Student: How does a nanobody grip a surface where greasy side chains lie among acids and bases? It has to cover the former without stranding the charges. Here the target is ribosomal protein bL17 from Staphylococcus aureus.

Target: MGYRKLGRTSDQRKAMLRDLATSLIISERIETTEARAKEVRSVVEKLITLGKKGDLASRRNAAKTLRNVEILNEDETTQTALQKLFGEIAERYTERQGGYTRILKQGPRRGDGAESVIIELV

Starting nanobody: EVQLVESGGGLVQPGGSLRLSCAASGFDLDDFFDIGWVRRAPGKGEELVARIRTFSGSTSYADSVKGRFTISADISKNTAYLQMNSLRVEDTAVYYCARLAIVPRTGGVAFLYWGQGTLVTVSS

A model of the two together, with the target as the first chain:
């Protein structure tokens, strides 16, 4: 089905946010537009809160948003994005309550002039 | 919808050159995701041969192709390229364009989206 000329559907917006949130959990630093960064910040901070809870219900809830892609490491071990969230990322923020991301303005993007930002895990 | 469409594969003699193209739609190449070329030879796993982060211009290459392959992007055409020079028989593979996420500390790679692949055969 092709893209409609009207605004995005709720499902299309959710898919975009899933991709951005997944990328941020995996890479811990992404560049995007300011508008997208503000939306994904809310999503990723909720994901990290779920990771800190660590129970099965939290994993199921996180899986509704986070794409569970495999990360192939150089030593040929693998981990999934959910394993990273519920493991090393959750452990990193054990003693922090919120504020897991920051947005750094970079100025207008080349081409269309949209405000470019970096969003990263603290 | 995110799509990646590869083209430019074919039959080439050892020592020859090919240029692969990856037309992206559903996202902008300068949007901050890494784009890479991954190859799969018969009986072998996947090898990330090249990647580019178009925002910074940062590139990296597998040791097996350094000095022979060059990845680039044309933002105005939303297209990434792989220039393959001095081709060898062991470069024979299906080449896929992929949208990637990289783990900074380990260099781990996640493949978020793939194209259909284009076959490169290096043979006399």
């Amino acid at each position: 089905m092709g893209y409609r000329k009207l605004g995005r559907t709720s499902d299309q917006r959710k898919a975009m946010l899933r991709d951005l949130a997944t990328s941020l959990i995996i890479s811990e630093r992404i560049e995007t537009t300011e508008a997208r960064a503000k939306e994904v910040r809310s999503v990723v901070e909720k994901l990290i809160t779920l990771g800190k809870k660590g129970d099965l219900a939290s994993r199921r809830n996180a899986a509704k948003t986070l794409r569970n892609v495999e990360i192939l490491n150089e030593d040929e071990t693998t981990q999934t994005a959910l394993q990273k969230l519920f493991g090393e990322i959750a452990e990193r923020y054990t003693e922090r309550q919120g504020g897991y991301t920051r947005i750094l303005k970079q100025g207008p993007r080349r081409g269309d002039g949209a405000e470019s930002v970096i969003i990263e895990l603290v | 919808e995110v799509q990646l469409v590869e083209s430019g594969g074919g039959l080439v003699q050892p020592g020859g050159s090919l240029r692969l193209s990856c037309a992206a739609s559903g996202f902008d190449l300068d949007d901050f995701f890494d784009i890479g070329w991954v190859r799969r030879a018969p009986g072998k796993g996947e090898e990330l041969v090249a990647r580019i982060r178009t925002f910074s211009g940062s590139t990296s290459y597998a040791d097996s192709v350094k000095g022979r392959f060059t990845i680039s992007a044309d933002i105005s055409k939303n297209t990434a390229y792989l220039q393959m020079n001095s081709l060898r028989v062991e470069d024979t593979a299906v080449y896929y364009c992929a949208r990637l996420a990289i783990v900074p500390r380990t260099g781990g790679v996640a493949f978020l989206y793939w194209g259909q692949g284009t076959l490169v055969t290096v043979s006399s």

Tutor: All the structures and outcomes here are computed predictions, with nothing measured in a lab. Numbering runs sequentially along each chain, without an antibody scheme, and each round is judged against the best design so far.

Student: The binder's V103, in CDR3, rests against target I71. Does V103A sacrifice binding strength?

Tutor: No, predicted strength improves, and the swap is kept. Alanine only grazes target I26, I71 and K84, while binder P104 and T106 settle against target E28 and N73. A smaller side chain probably lets the neighbouring stretch of loop sit closer.

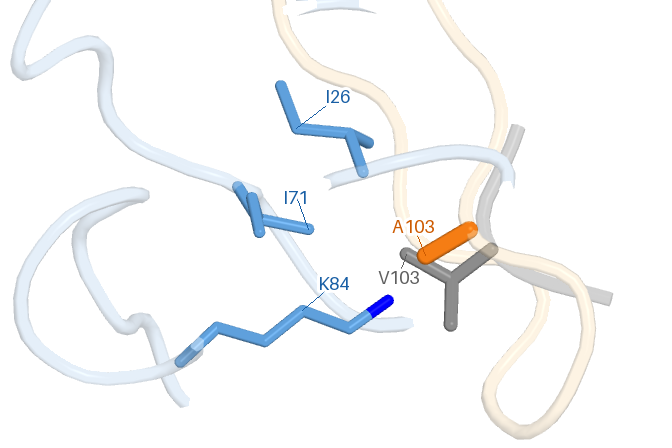
V103A beside target I26, I71 and K84, with the old side chain gray, the new one orange and target residues blue. Here and below, any dashes link polar atoms that lie close in one sampled model; the description keeps to bonds found in a majority of the models.

Student: Binder Y113 lies against target D19 and R67 and hydrogen-bonds to both. Does Y113R weaken binding?

Tutor: No, modelled binding looks unaffected, so tyrosine stays. Arginine forms a salt bridge with D19 but brings its positive charge near R67. Attraction and repulsion may roughly cancel.

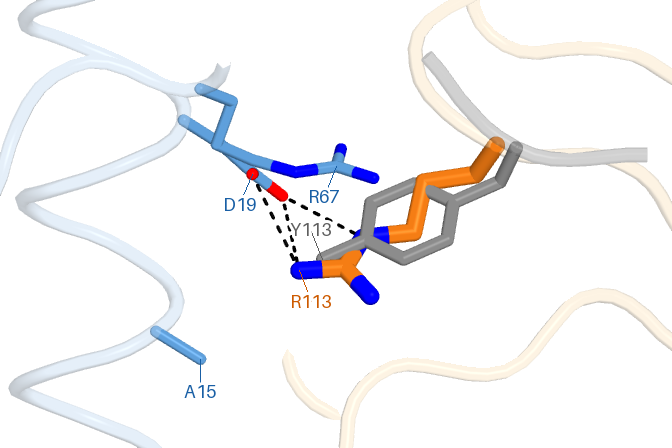
Y113R with target A15, D19 and R67.

Student: In CDR1, binder F32 starts out against target E31 and T32, but has no stable contact in the best design so far. What's the verdict on F32G?

Tutor: Favourable: predicted binding improves, and glycine carries forward. It just brushes target L20 and E31, so direct contact explains little. Shedding an idle ring, or freeing the backbone, may help the loop fit.

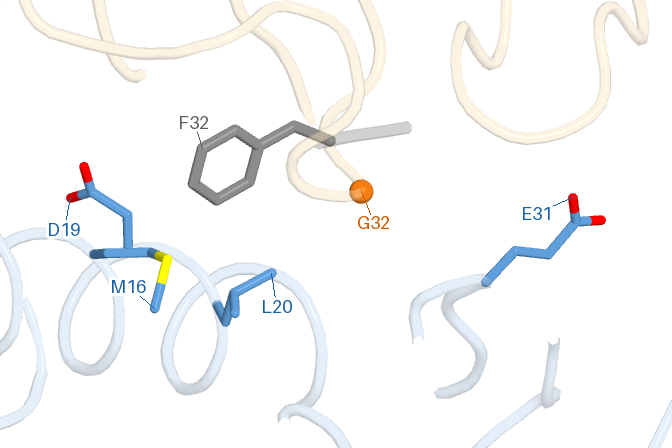
F32G with target M16, D19, L20 and E31.

Student: Next door, binder F33 leans on target D19 and L20. Does F33A sacrifice strength?

Tutor: No, computed strength improves, and this swap is kept too. Alanine has no lasting contact, but binder D31 now lies against target M16. The ring may cost more in loop placement than its own contacts repay.

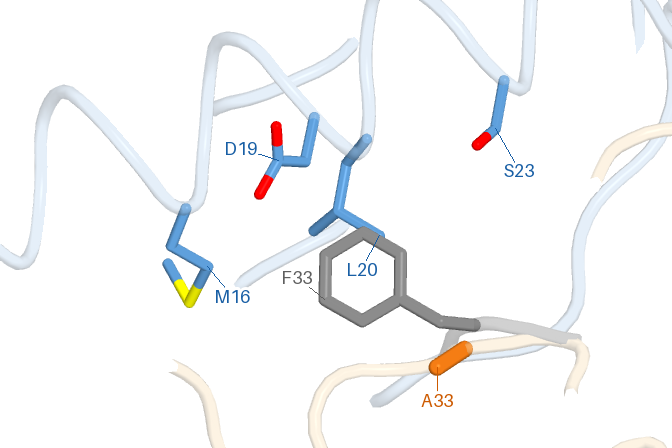
F33A with target M16, D19, L20 and S23.

Student: Binder F55, in CDR2, covers target E31, T32, T33, R109 and S116. Does F55L weaken binding?

Tutor: No, predicted binding is about the same, and phenylalanine stays. Leucine reaches only E31 and T32. Binder S56 and D31 gain backbone hydrogen bonds to those residues, perhaps compensating, though D31 loses its contacts with target R8 and M16.

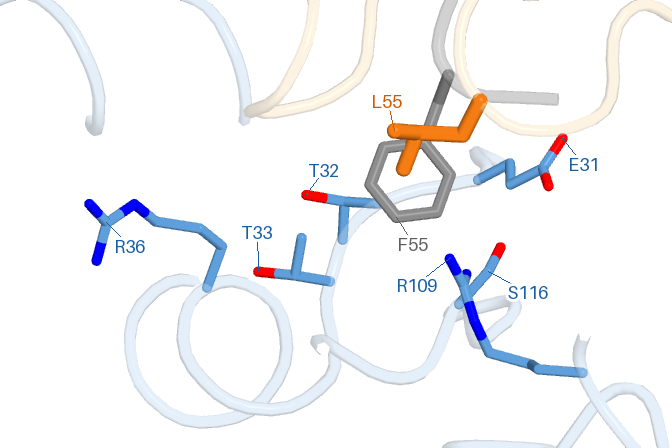
F55L with target E31, T32, T33, R109 and S116.

Student: Binder P104 sits against target S27 and E28. What's the verdict on P104M?

Tutor: Neutral. Expected binding is essentially unchanged, so proline remains. Methionine lies on target R29 instead, and CDR3 loses contacts, including binder R105's salt bridge to target E88. Gains elsewhere, such as binder D30 pairing with target R36, may offset that.

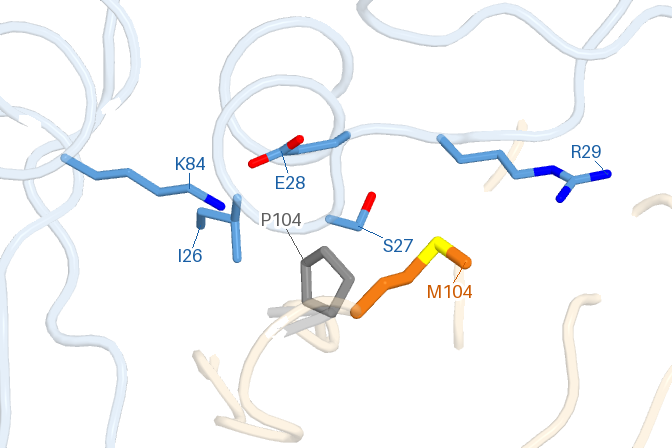
P104M with target S27, E28 and R29.

Student: Binder I102 has a backbone hydrogen bond to target S27. Does I102V sacrifice strength?

Tutor: No, predicted strength is preserved, and isoleucine stays. Valine skims target I26 and S27 without that bond, which suggests the bond isn't essential.

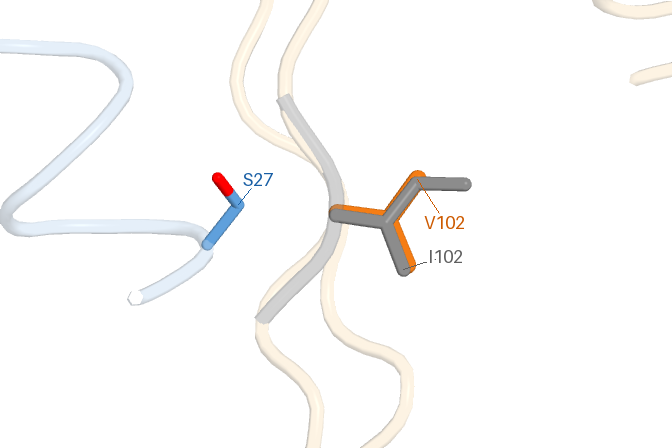
I102V with target S27.

Student: Binder G32 only brushes target L20 and E31. Does G32V weaken binding?

Tutor: Yes, by a large margin in the prediction, so glycine stays. Valine presses against target L20, I30, E31 and T32, but binder R53 loses its salt bridge to E31, and binder F55 leaves target T33. Since glycine also beats phenylalanine, this spot probably needs either empty space or a pliable backbone. More contact at one residue needn't mean a better interface.

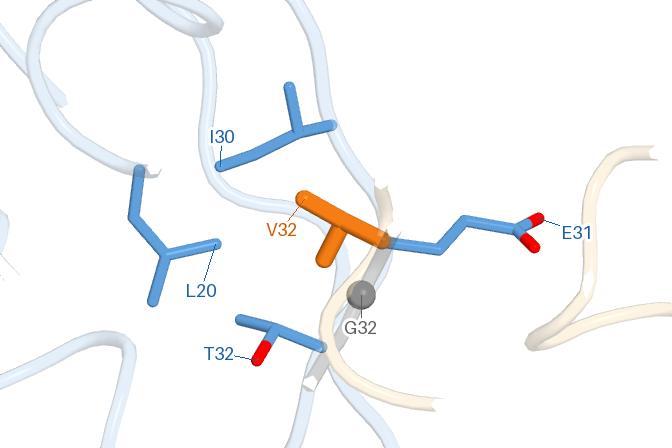
G32V with target L20, I30, E31 and T32.

Student: Back to binder P104, resting on target S27 and E28. What's the verdict on P104R?

Tutor: Neutral, with computed binding much the same, and the swap isn't kept. Like methionine, arginine moves onto target R29, and the binder loses the same CDR3 contacts while gaining others in CDR1. The resemblance suggests that the added charge matters little.

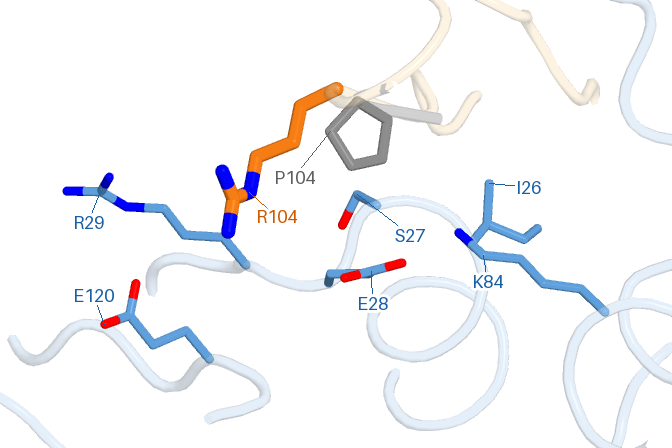
P104R with target S27, E28, R29 and E120.

Student: Binder A103 grazes target I26, I71 and K84. Does A103I sacrifice strength?

Tutor: Yes, a great deal of predicted strength is sacrificed, and alanine stays. Isoleucine nestles against I26 and I71, but binder P104 comes off target E28, and binder R53 loses its bridge to target E31. Alanine beats both valine and isoleucine, so branched bulk probably props the loop away, even beside a hydrophobic patch.

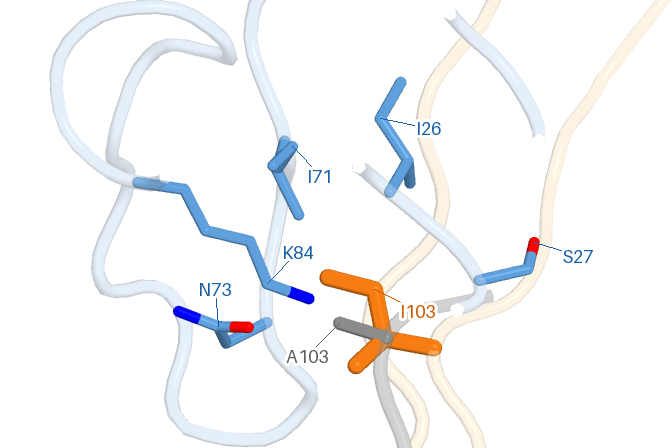
A103I with target I26, I71 and K84.

Student: Binder L29, in CDR1, makes no consistent contact with the target. Does L29F weaken binding?

Tutor: No, it slightly strengthens modelled binding and joins the best design so far. Phenylalanine has no consistent contact either, but binder D31 gains a backbone hydrogen bond to target T32. Any benefit is probably indirect, through the shape of the loop.

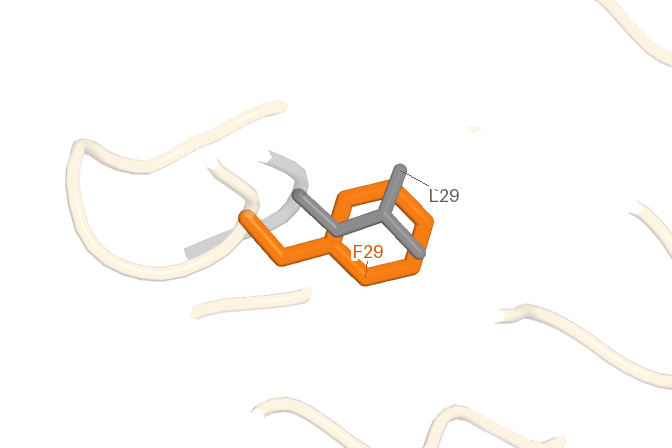
L29F, with no target residue close enough to be drawn.

Student: With binder P104 still against target S27 and E28, what's the verdict on P104D?

Tutor: Neutral. Predicted binding hardly moves, so proline is retained. Aspartate makes only glancing contact with S27, and the bridge from binder R105 to target E88 goes again. Binder D28 and D30 pair with target K5, possibly making up the difference.

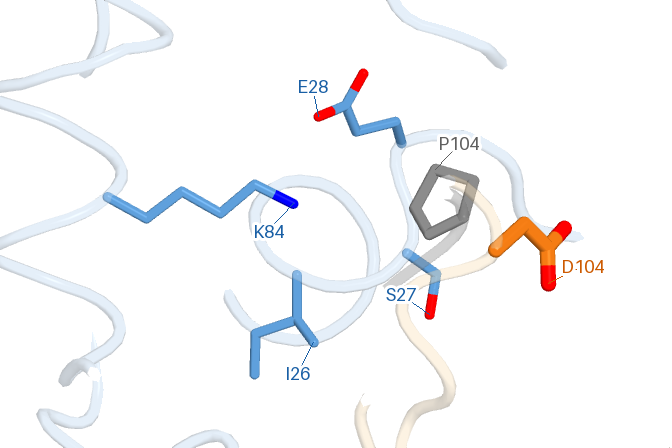
P104D with target I26, S27, E28 and K84.

Student: Binder L112, in CDR3, now lies against target D19. Does L112N sacrifice strength?

Tutor: Yes, computed strength falls sharply, and leucine stays. Asparagine only skirts target D19, T22, S23, I26 and V69. Leucine likely fills this partly hydrophobic space, whereas a polar amide would give up water there without finding good hydrogen bonds.

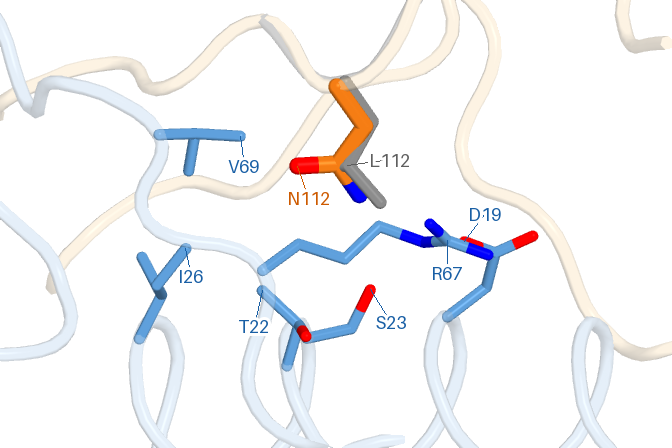
L112N with target D19, T22, S23, I26 and V69.

Student: Binder F55 still spans target E31, T32, T33, R109 and S116. Does F55Y weaken binding?

Tutor: No, predicted binding looks unaffected, and phenylalanine remains. Tyrosine keeps that footprint and adds a hydrogen bond to R109, while binder D31 loses its salt bridge to target R8. That may be an even trade.

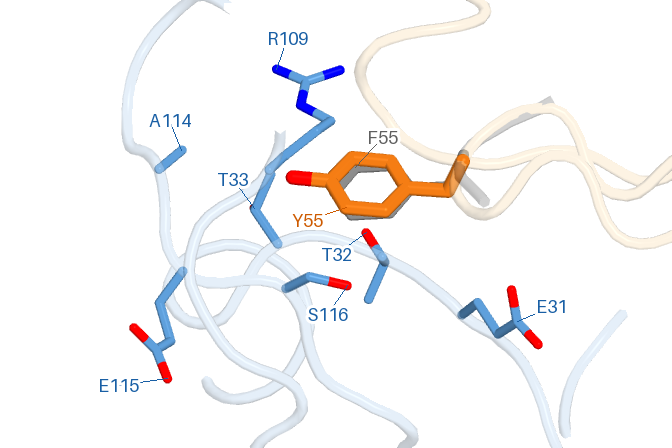
F55Y with target E31, T32, T33, R109 and S116.

Student: With L29F in place, binder I102 only skims target I26 and S27. What's the verdict on I102V now?

Tutor: Neutral again for expected binding, so isoleucine stays. Valine touches the same residues just as lightly, and binder F111 gains contact with target L72. Isoleucine's extra carbon seems to contribute little.

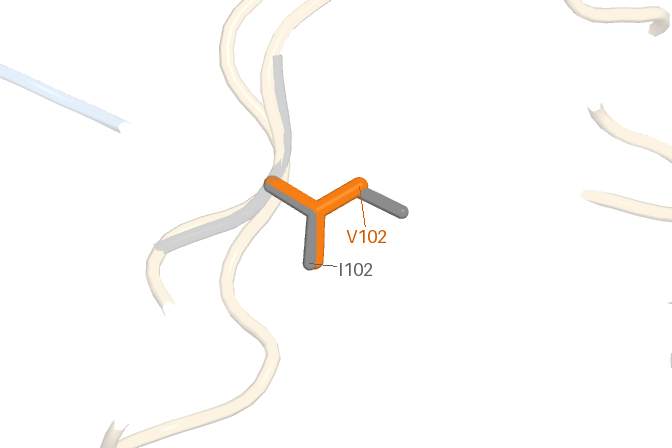
I102V, with no target residue near enough to be drawn.

Student: Which design comes out best overall?

Tutor: The one carrying L29F/F32G/F33A/V103A. It is predicted to bind far better than the starting nanobody, and its interface is modelled with confidence.

Final nanobody: EVQLVESGGGLVQPGGSLRLSCAASGFDFDDGADIGWVRRAPGKGEELVARIRTFSGSTSYADSVKGRFTISADISKNTAYLQMNSLRVEDTAVYYCARLAIAPRTGGVAFLYWGQGTLVTVSS

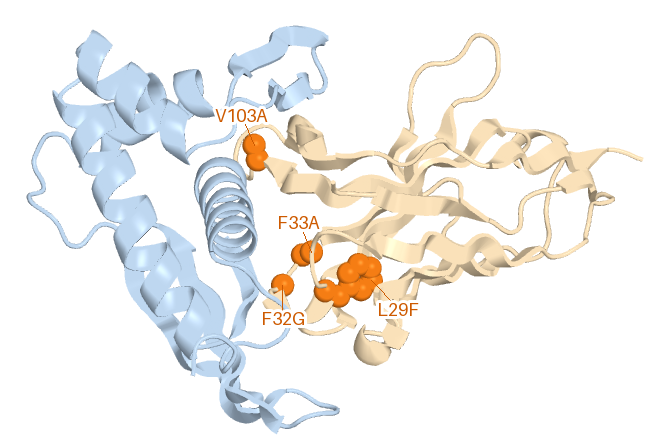
The whole final complex, with the target pale blue, the binder pale orange and the side chains changed by L29F/F32G/F33A/V103A as orange spheres.

Student: So what does this target want from a binder?

Tutor: The predictions favour matched charges around a modest hydrophobic patch. In CDR1, binder D28, D30 and D31 face the target's basic R8, R36 and R109. Binder R53, R99 and R105 pair with target E31, D19 and E88, respectively. Binder A101 and A110 cover the patch at target I26 and I71, while binder T106 hydrogen-bonds to target N73 and binder V109 pairs backbones with target L72. None of those positions is swapped, so their roles rest on the modelled structure alone.

Among the swapped binder positions, the predictions favour glycine at 32, alanine at 33 and 103, hydrophobic leucine at 112 and, slightly, phenylalanine at 29. Position 55 accepts phenylalanine, tyrosine or leucine, and 102, 104 and 113 tolerate the alternatives tried without benefit. Avoid bulk at 32, 33 and 103, especially branched side chains at 32 and 103, and avoid trading the leucine at 112 for a polar amide.